Student: Which surface of the target, a YozE SAM-like domain-containing protein from Bacteroidota, does this nanobody cover?

The target sequence is: MDSIVEVLNSIKQRPAMYIGRDSISCLKAFLDGWYFRNPTGVVDTDVMNKFQDWTEKKYSTKSSKSWSDILLYNSQDESKALELFFKDFDEFIDNHKLDG

The starting nanobody is: QVQLVESGGGLVQAGGSLRLSCAASRSDSHLLLVGWYRQAPGKQRELVADITLFGKTTYADSVKGRFTIARDNAKNTAYLQMNSLKPEDTAVYYCNAVVLSEDIEDLWGQGTQVTVSS

Structure prediction before any mutation:
């Protein structure tokens, strides 16, 4: 069974194959469906919950917007928001080294 | 209990090559961010190279052009290819990784000695 790591790498390389469009909204919908069907999703869900929290801090949002809506708002473009997601996710992981 | 397992160190003549490997000890864990650090006697540990989840690499100036960091996600392993080795590269090399297992953890390997003779 694929992990969140393998899924995100696959989507980054070939978005049209997995999510149909270069769109952060499509990525969000895909991941929501993937988590629904993933028997090991508890650990992977915690990763995305931590990413949600980190995104709220980075963009200083007080609303209950999802990470996808936060990035879409800041990019004003579905494709640019998707590019920003991959940049931000790498940064989020890098901050775990600083937090440890 | 996830551990990082390093291999590939040893003794080599100047100008030679070595490839270091770093793997997570459990098959159900995944390397997210991997870096190699080194520490020579009497010196502080320094970053040599790292590679992010999505493939962005960073290198210390002293190793640029000679060392290459890479990852093989199918094998859950990261590699440091060290070419054109110099005596100044002699150090203990440590793998550090952010690893996804039961949680996200920042882990260090035990270190592997690299010795470059003149």
């Amino acid at each position: 069974m694929d992990s969140i790591v393998e899924v995100l790498n696959s989507i980054k390389q070939r978005p049209a194959m997995y999510i149909g469009r270069d769109s952060i909204s499509c990525l969000k919908a895909f991941l929501d469906g993937w988590y629904f069907r993933n028997p090991t999703g508890v650990v992977d869900t915690d990763v995305m919950n931590k990413f949600q929290d980190w995104t709220e801090k980075k963009y200083s949002t007080k609303s209950s917007k999802s990470w996808s809506d936060i990035l879409l708002y800041n990019s004003q473009d579905e494709s640019k928001a998707l590019e920003l997601f991959f940049k931000d996710f790498d940064e989020f992981i890098d901050n775990h080294k600083l937090d440890g | 209990q996830v551990q990082l397992v390093e291999s590939g160190g040893g003794l080599v003549q100047a100008g030679g090559s070595l490839r270091l490997s770093c793997a997570a000890s459990r098959s159900d864990s995944h390397l997210l961010l991997v870096g190699w650090y080194r520490q020579a006697p009497g010196k502080q540990r320094e970053l040599v190279a790292d590679i992010t989840l999505f493939g962005k690499t960073t290198y210390a100036d002293s190793v640029k052009g000679r060392f290459t960091i890479a990852r093989d996600n199918a094998k859950n392993t990261a590699y440091l290819q060290m070419n054109s080795l110099k005596p100044e590269d002699t150090a203990v090399y440590y793998c550090n990784a952010v690893v996804l297992s039961e949680d996200i953890e920042d882990l260090w390997g035990q270190g592997t000695q690299v010795t470059v003779s003149s």

Tutor: A mostly helical face, where hydrophobic Val5, Phe86, Phe89 and Ile93 lie alongside charged Asp90, Asp94 and Lys97. Every structure and outcome here is computed, and nothing is measured. Numbering is sequential along each chain, with no antibody scheme. Each variant is built on and compared with the best design so far, the template.

Student: What about leucine 31 to methionine in CDR1, with threonine 52 to proline, leucine 53 to tyrosine and phenylalanine 54 to isoleucine in CDR2?

Tutor: Binder Leu31 has no steady contact, Thr52 hydrogen-bonds to target Asp90, Leu53 meets target Val5 and Phe89, and Phe54 nestles among target Leu8, Lys12, Phe86 and Phe89. Predicted affinity falls sharply. No reliable binding arrangement emerges, and no single substitution can be blamed.

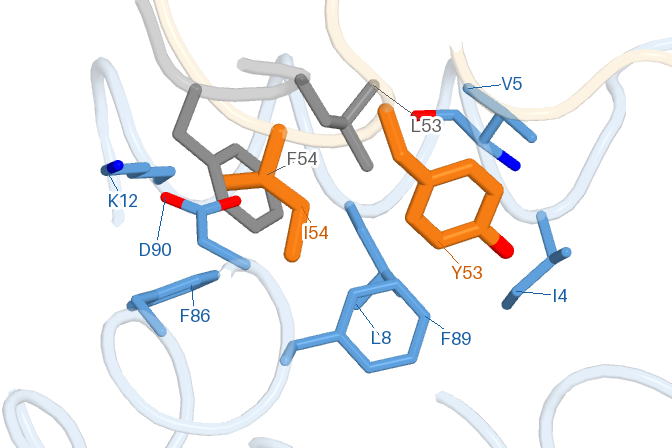
Phenylalanine 54 to isoleucine and leucine 53 to tyrosine near target Phe86 and Phe89, with old side chains gray, new ones orange and target residues blue. Throughout, dashed lines are the polar contacts of just the one model drawn; the text goes by what most predictions agree on, which may be fewer bonds.

Student: And leucine 33 to histidine in CDR1, with leucine 100 to isoleucine in CDR3?

Tutor: The first leucine touches target Asp94 and Lys97, the second Val43 and Val47. Predicted affinity is about unchanged, so the template stays. The histidine hydrogen-bonds to target Asp94 and the isoleucine meets Asp44 and Val47, perhaps an even trade.

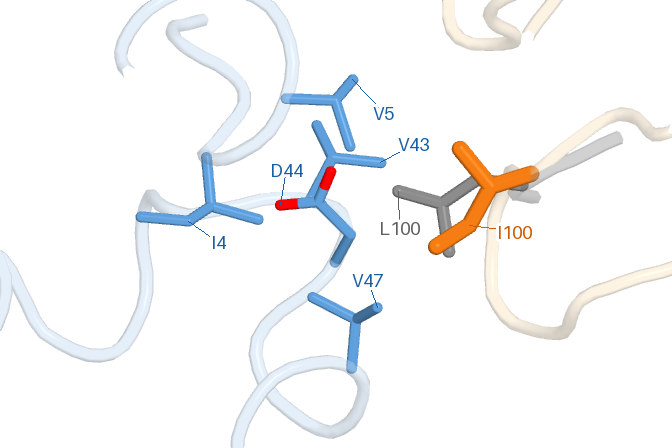
Leucine 100 to isoleucine, near target Val43, Asp44 and Val47.

Student: Histidine 30 to threonine, in CDR1?

Tutor: The histidine rests against target Ser3 and Val5. The variant is predicted to bind far worse and cannot be placed reliably. Threonine may be too short to reach them.

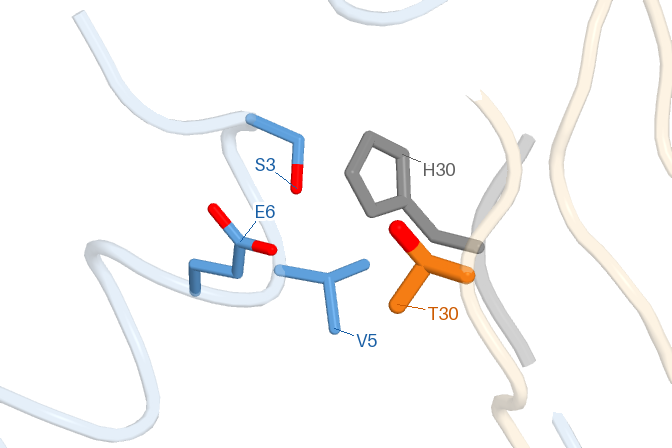
Histidine 30 to threonine, near target Ser3 and Val5.

Student: Leucine 32 to valine, in the same loop?

Tutor: The leucine spans target Val5 and Ile93. Predicted affinity is much lower, and the complex is uncertain. Valine is still hydrophobic but probably cannot cover that distance.

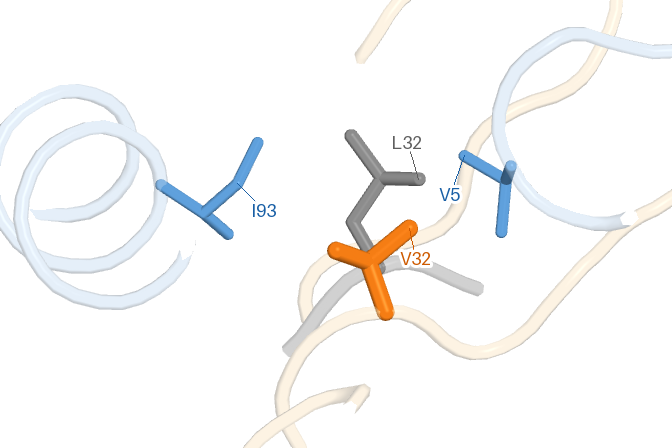
Leucine 32 to valine, beside target Val5 and Ile93.

Student: Leucine 33 to isoleucine, with threonine 52 to aspartate?

Tutor: The leucine contacts target Asp94 and Lys97, while the threonine hydrogen-bonds to Asp90. Predicted affinity falls steeply, leaving no dependable structure. Repulsion between the new aspartate and target Asp90 is a plausible cause.

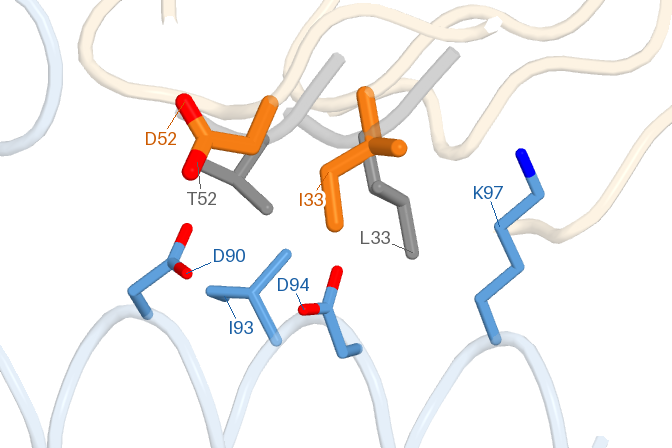
Leucine 33 to isoleucine and threonine 52 to aspartate, near target Asp90 and Asp94.

Student: Suppose leucine 33 to isoleucine comes with glutamate 102 to aspartate, in CDR3?

Tutor: The leucine's contacts are as before, and the glutamate only grazes target Val43. Predicted affinity rises, and this becomes the template. The isoleucine adds target Ile93, and binder Asp50 gains a salt bridge to target Lys97. These may explain the gain, since the new aspartate remains peripheral. The previous loss now points toward binder Asp52.

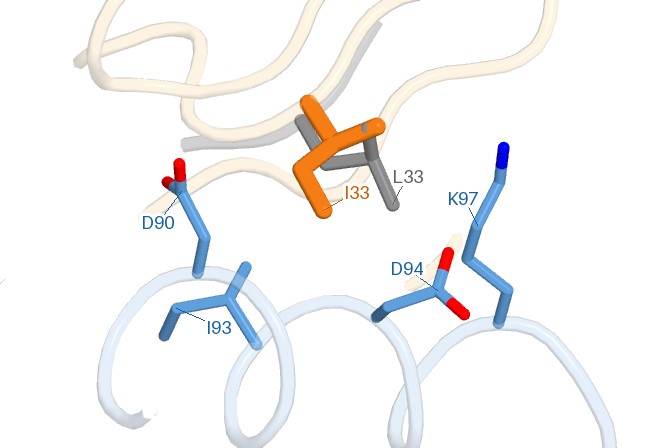
Leucine 33 to isoleucine, near target Ile93, Asp94 and Lys97.

Student: What does aspartate 106 to asparagine do in CDR3?

Tutor: The aspartate lies against target Lys97. Predicted affinity is lower. The asparagine adds hydrogen bonds to the backbone of target His96 and Lys97, so the contacts don't explain the loss.

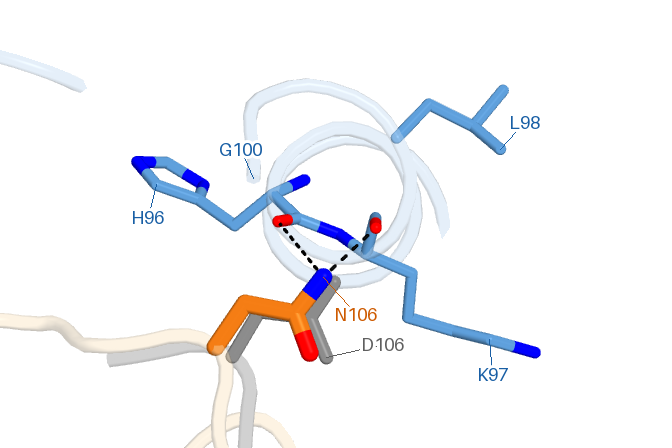
Aspartate 106 to asparagine, near target His96 and Lys97.

Student: Leucine 32 to phenylalanine, with aspartate 50 to glutamine in CDR2?

Tutor: The leucine touches target Val5 and Ile93, and the aspartate pairs with Lys97. This variant is predicted to bind much worse, with no clear placement. The ring may crowd its site, and neutral glutamine cannot form a salt bridge. Either could be responsible.

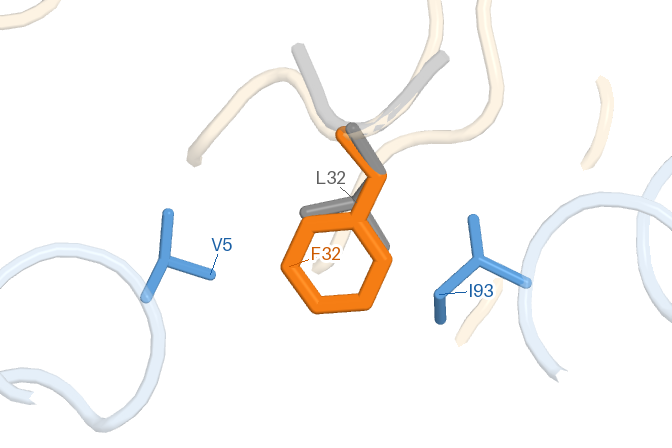
Leucine 32 to phenylalanine, beside target Val5 and Ile93.

Student: Phenylalanine 54 to tyrosine?

Tutor: That ring sits among target Leu8, Phe86 and Phe89. Predicted affinity falls a long way, and the binding arrangement becomes uncertain. This hydrophobic pocket probably lacks room or a partner for the added hydroxyl.

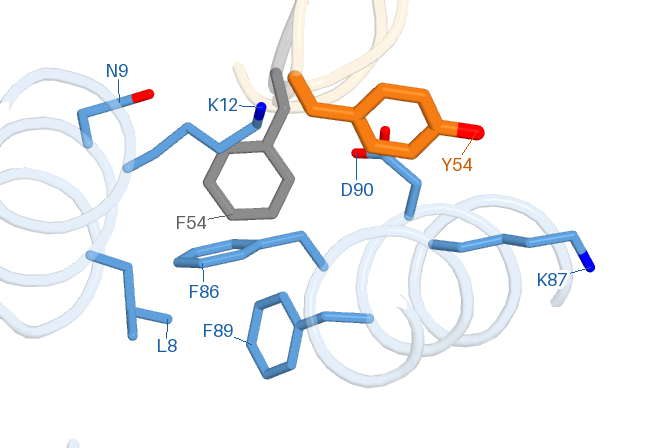
Phenylalanine 54 to tyrosine, laid onto the template's pose, among target Leu8, Phe86 and Phe89.

Student: Isoleucine 33 to valine?

Tutor: The isoleucine contacts target Ile93, Asp94 and Lys97. The variant is predicted to bind about as well. Valine keeps those contacts, suggesting that a smaller branched side chain suffices, but the template retains isoleucine.

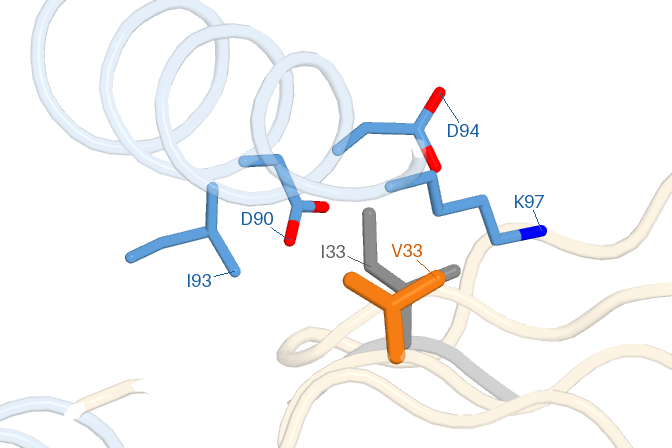
Isoleucine 33 to valine, near target Ile93, Asp94 and Lys97.

Student: And leucine 100 to glycine?

Tutor: The leucine covers target Val43 and Val47. Predicted affinity is far lower, with no trustworthy complex. Glycine removes the hydrophobic side chain and may also loosen CDR3.

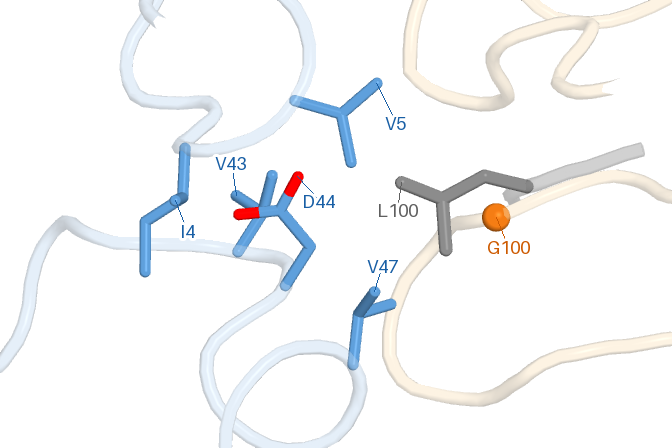
Leucine 100 to glycine, near target Val43 and Val47.

Student: What about threonine 52 to serine, leucine 53 to isoleucine, aspartate 102 back to glutamate and aspartate 106 to asparagine together?

Tutor: On the target, the threonine hydrogen-bonds to Asp90, as does the backbone of the leucine, which also touches Phe89. The aspartates brush Val43 and contact Lys97, respectively. Predicted affinity is higher, and all four enter the template. The isoleucine meets target Val5, Phe89 and Asp90, with a backbone hydrogen bond to Asn9, and the asparagine bonds to the backbone of target His96. The serine and glutamate make only faint contact, and binder His30 and Leu32 lose target Val5. CDR2 may fit better, but no substitution earns sole credit, and the asparagine was unfavorable alone.

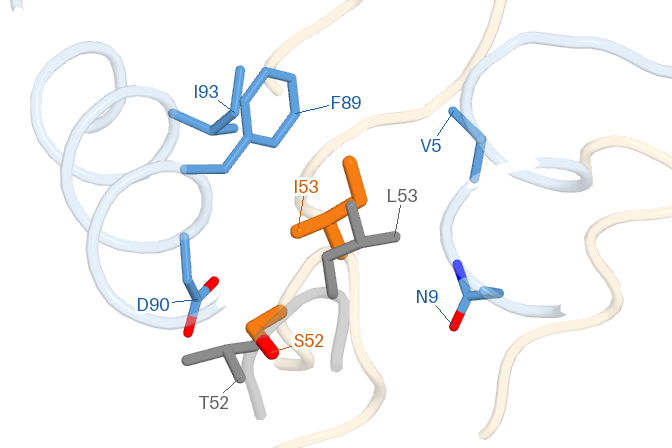
Leucine 53 to isoleucine and threonine 52 to serine, near target Asn9, Phe89 and Asp90.

Student: Leucine 31 to tryptophan, with lysine 56 to aspartate in CDR2?

Tutor: The old residues only skim target Val5 and Asp90, respectively. Predicted affinity falls sharply. The tryptophan adds little contact, while the aspartate sits near target Asp90, suggesting charge repulsion.

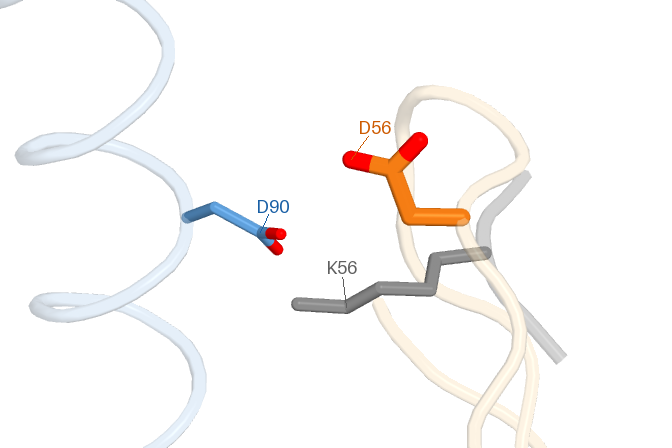
Lysine 56 to aspartate, beside target Asp90.

Student: Isoleucine 33 to lysine, with aspartate 50 to asparagine?

Tutor: The isoleucine lies against target Ile93, Asp94 and Lys97, and the aspartate pairs with that lysine. The variant is predicted to bind far worse. The new lysine forms a salt bridge to target Asp94, apparently too little to offset losing the Ile93 contact and the Lys97 bridge.

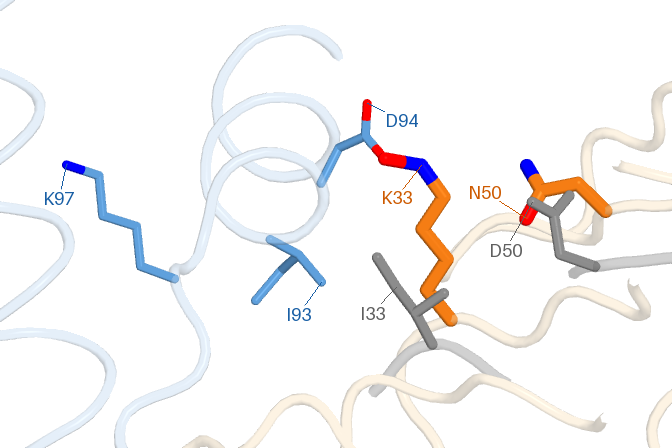
Isoleucine 33 to lysine and aspartate 50 to asparagine, near target Ile93, Asp94 and Lys97.

Student: Leucine 100 to isoleucine and serine 101 to isoleucine, both in CDR3?

Tutor: The leucine now reaches target Val43, Asp44 and Val47, while the serine brushes Val43. Predicted affinity is much lower. Binder Ile100 keeps only target Val43, and its neighbor adds nothing. An earlier variant tolerates Ile100, so the pairing or the changed template may be responsible.

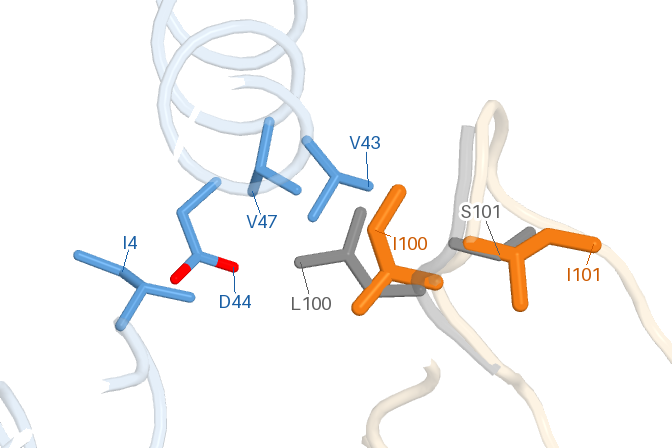
Leucine 100 to isoleucine and serine 101 to isoleucine, near target Val43 and Val47.

Student: How about leucine 31 to glycine, aspartate 50 to arginine, isoleucine 53 to leucine and phenylalanine 54 to tyrosine?

Tutor: In order, the old residues graze target Val5, pair with Lys97, touch Val5, Phe89 and Asp90, and fill the hydrophobic pocket. Predicted affinity falls greatly. The binder shifts, the arginine pairs with target Asp94, and the tyrosine loses Leu8 and Asn9. That fits tyrosine's earlier result, though the other substitutions may contribute.

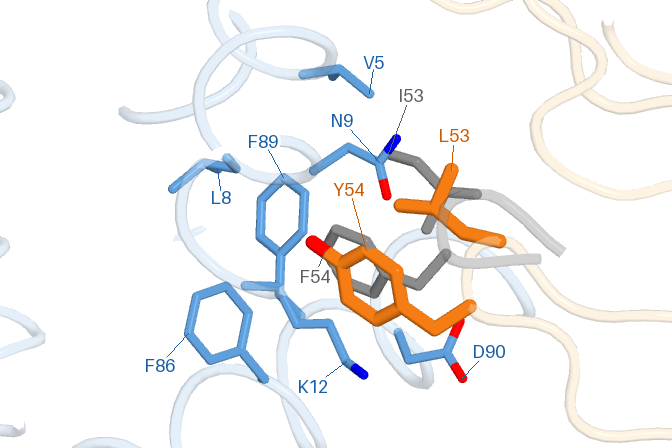
Phenylalanine 54 to tyrosine and isoleucine 53 to leucine, near target Leu8, Asn9 and Phe89.

Student: Leucine 31 to glutamine, leucine 32 to isoleucine, phenylalanine 54 to leucine and serine 101 to proline?

Tutor: Binder Leu31 and Ser101 are marginal, Leu32 touches target Ile93, and binder Phe54 occupies the pocket. The variant is predicted to bind much worse, and its placement is unreliable. Leucine may underfill the pocket, but that effect isn't isolated.

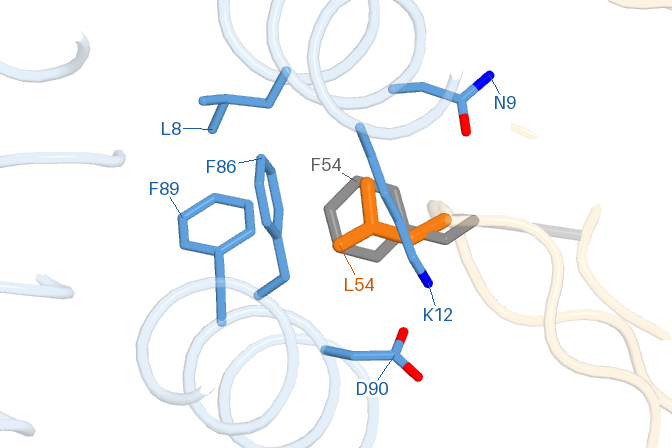
Phenylalanine 54 to leucine, among target Leu8, Phe86 and Phe89.

Student: Lysine 56 to arginine?

Tutor: The lysine hardly reaches target Asp90. Predicted affinity rises, making this the template. Arginine forms salt bridges with target Asp90 and Asp94, probably because its broad guanidinium group can span both.

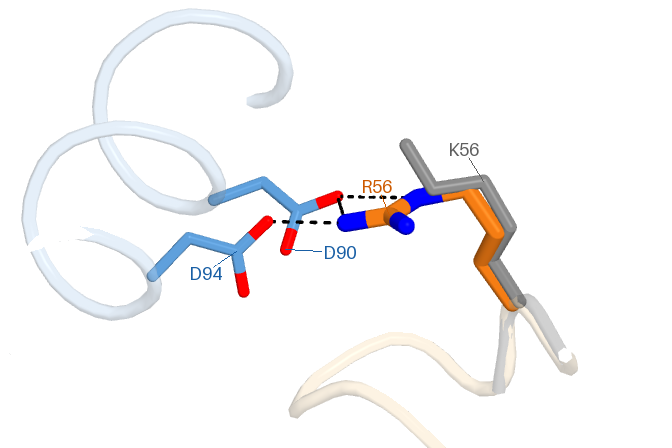
Lysine 56 to arginine, near target Asp90 and Asp94.

Student: Which design is best overall?

Tutor: That one, predicted to bind far better than the start. It carries Ile33, Ser52, Ile53, Arg56 and Asn106, and reads: QVQLVESGGGLVQAGGSLRLSCAASRSDSHLLIVGWYRQAPGKQRELVADISIFGRTTYADSVKGRFTIARDNAKNTAYLQMNSLKPEDTAVYYCNAVVLSEDIENLWGQGTQVTVSS

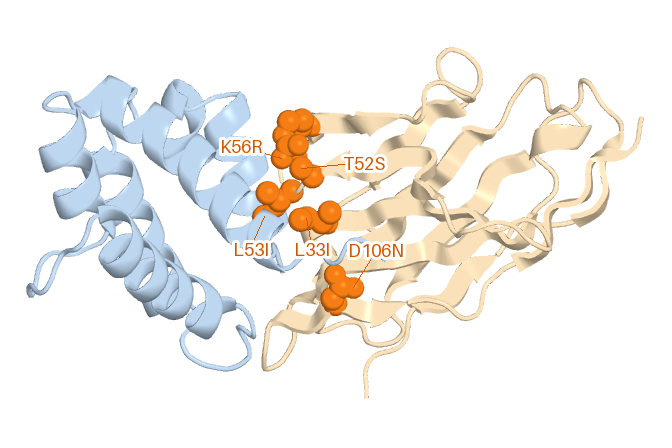
The whole final complex, with the target pale blue, the binder pale orange and side chains that differ from the start as orange spheres.

Student: So what does this target want from a binder?

Tutor: The predictions favor hydrophobic contacts of the proper shape: binder Phe54 among target Leu8, Phe86 and Phe89, with an aliphatic residue at 53 beside it, and binder Leu32 plus isoleucine or valine at 33 over target Ile93. They also favor keeping binder His30 against target Ser3, and binder Leu100 against target Val47. Nearby, they favor complementary charges, with binder Arg56 facing target Asp90 and Asp94, and binder Asp50 facing target Lys97.

They disfavor tyrosine at binder position 54 and the smaller side chains tried at 30, 32 and 100. Acidic residues at 52 or 56 and replacements for binder Asp50 also look worth avoiding, although that evidence comes only from combined substitutions.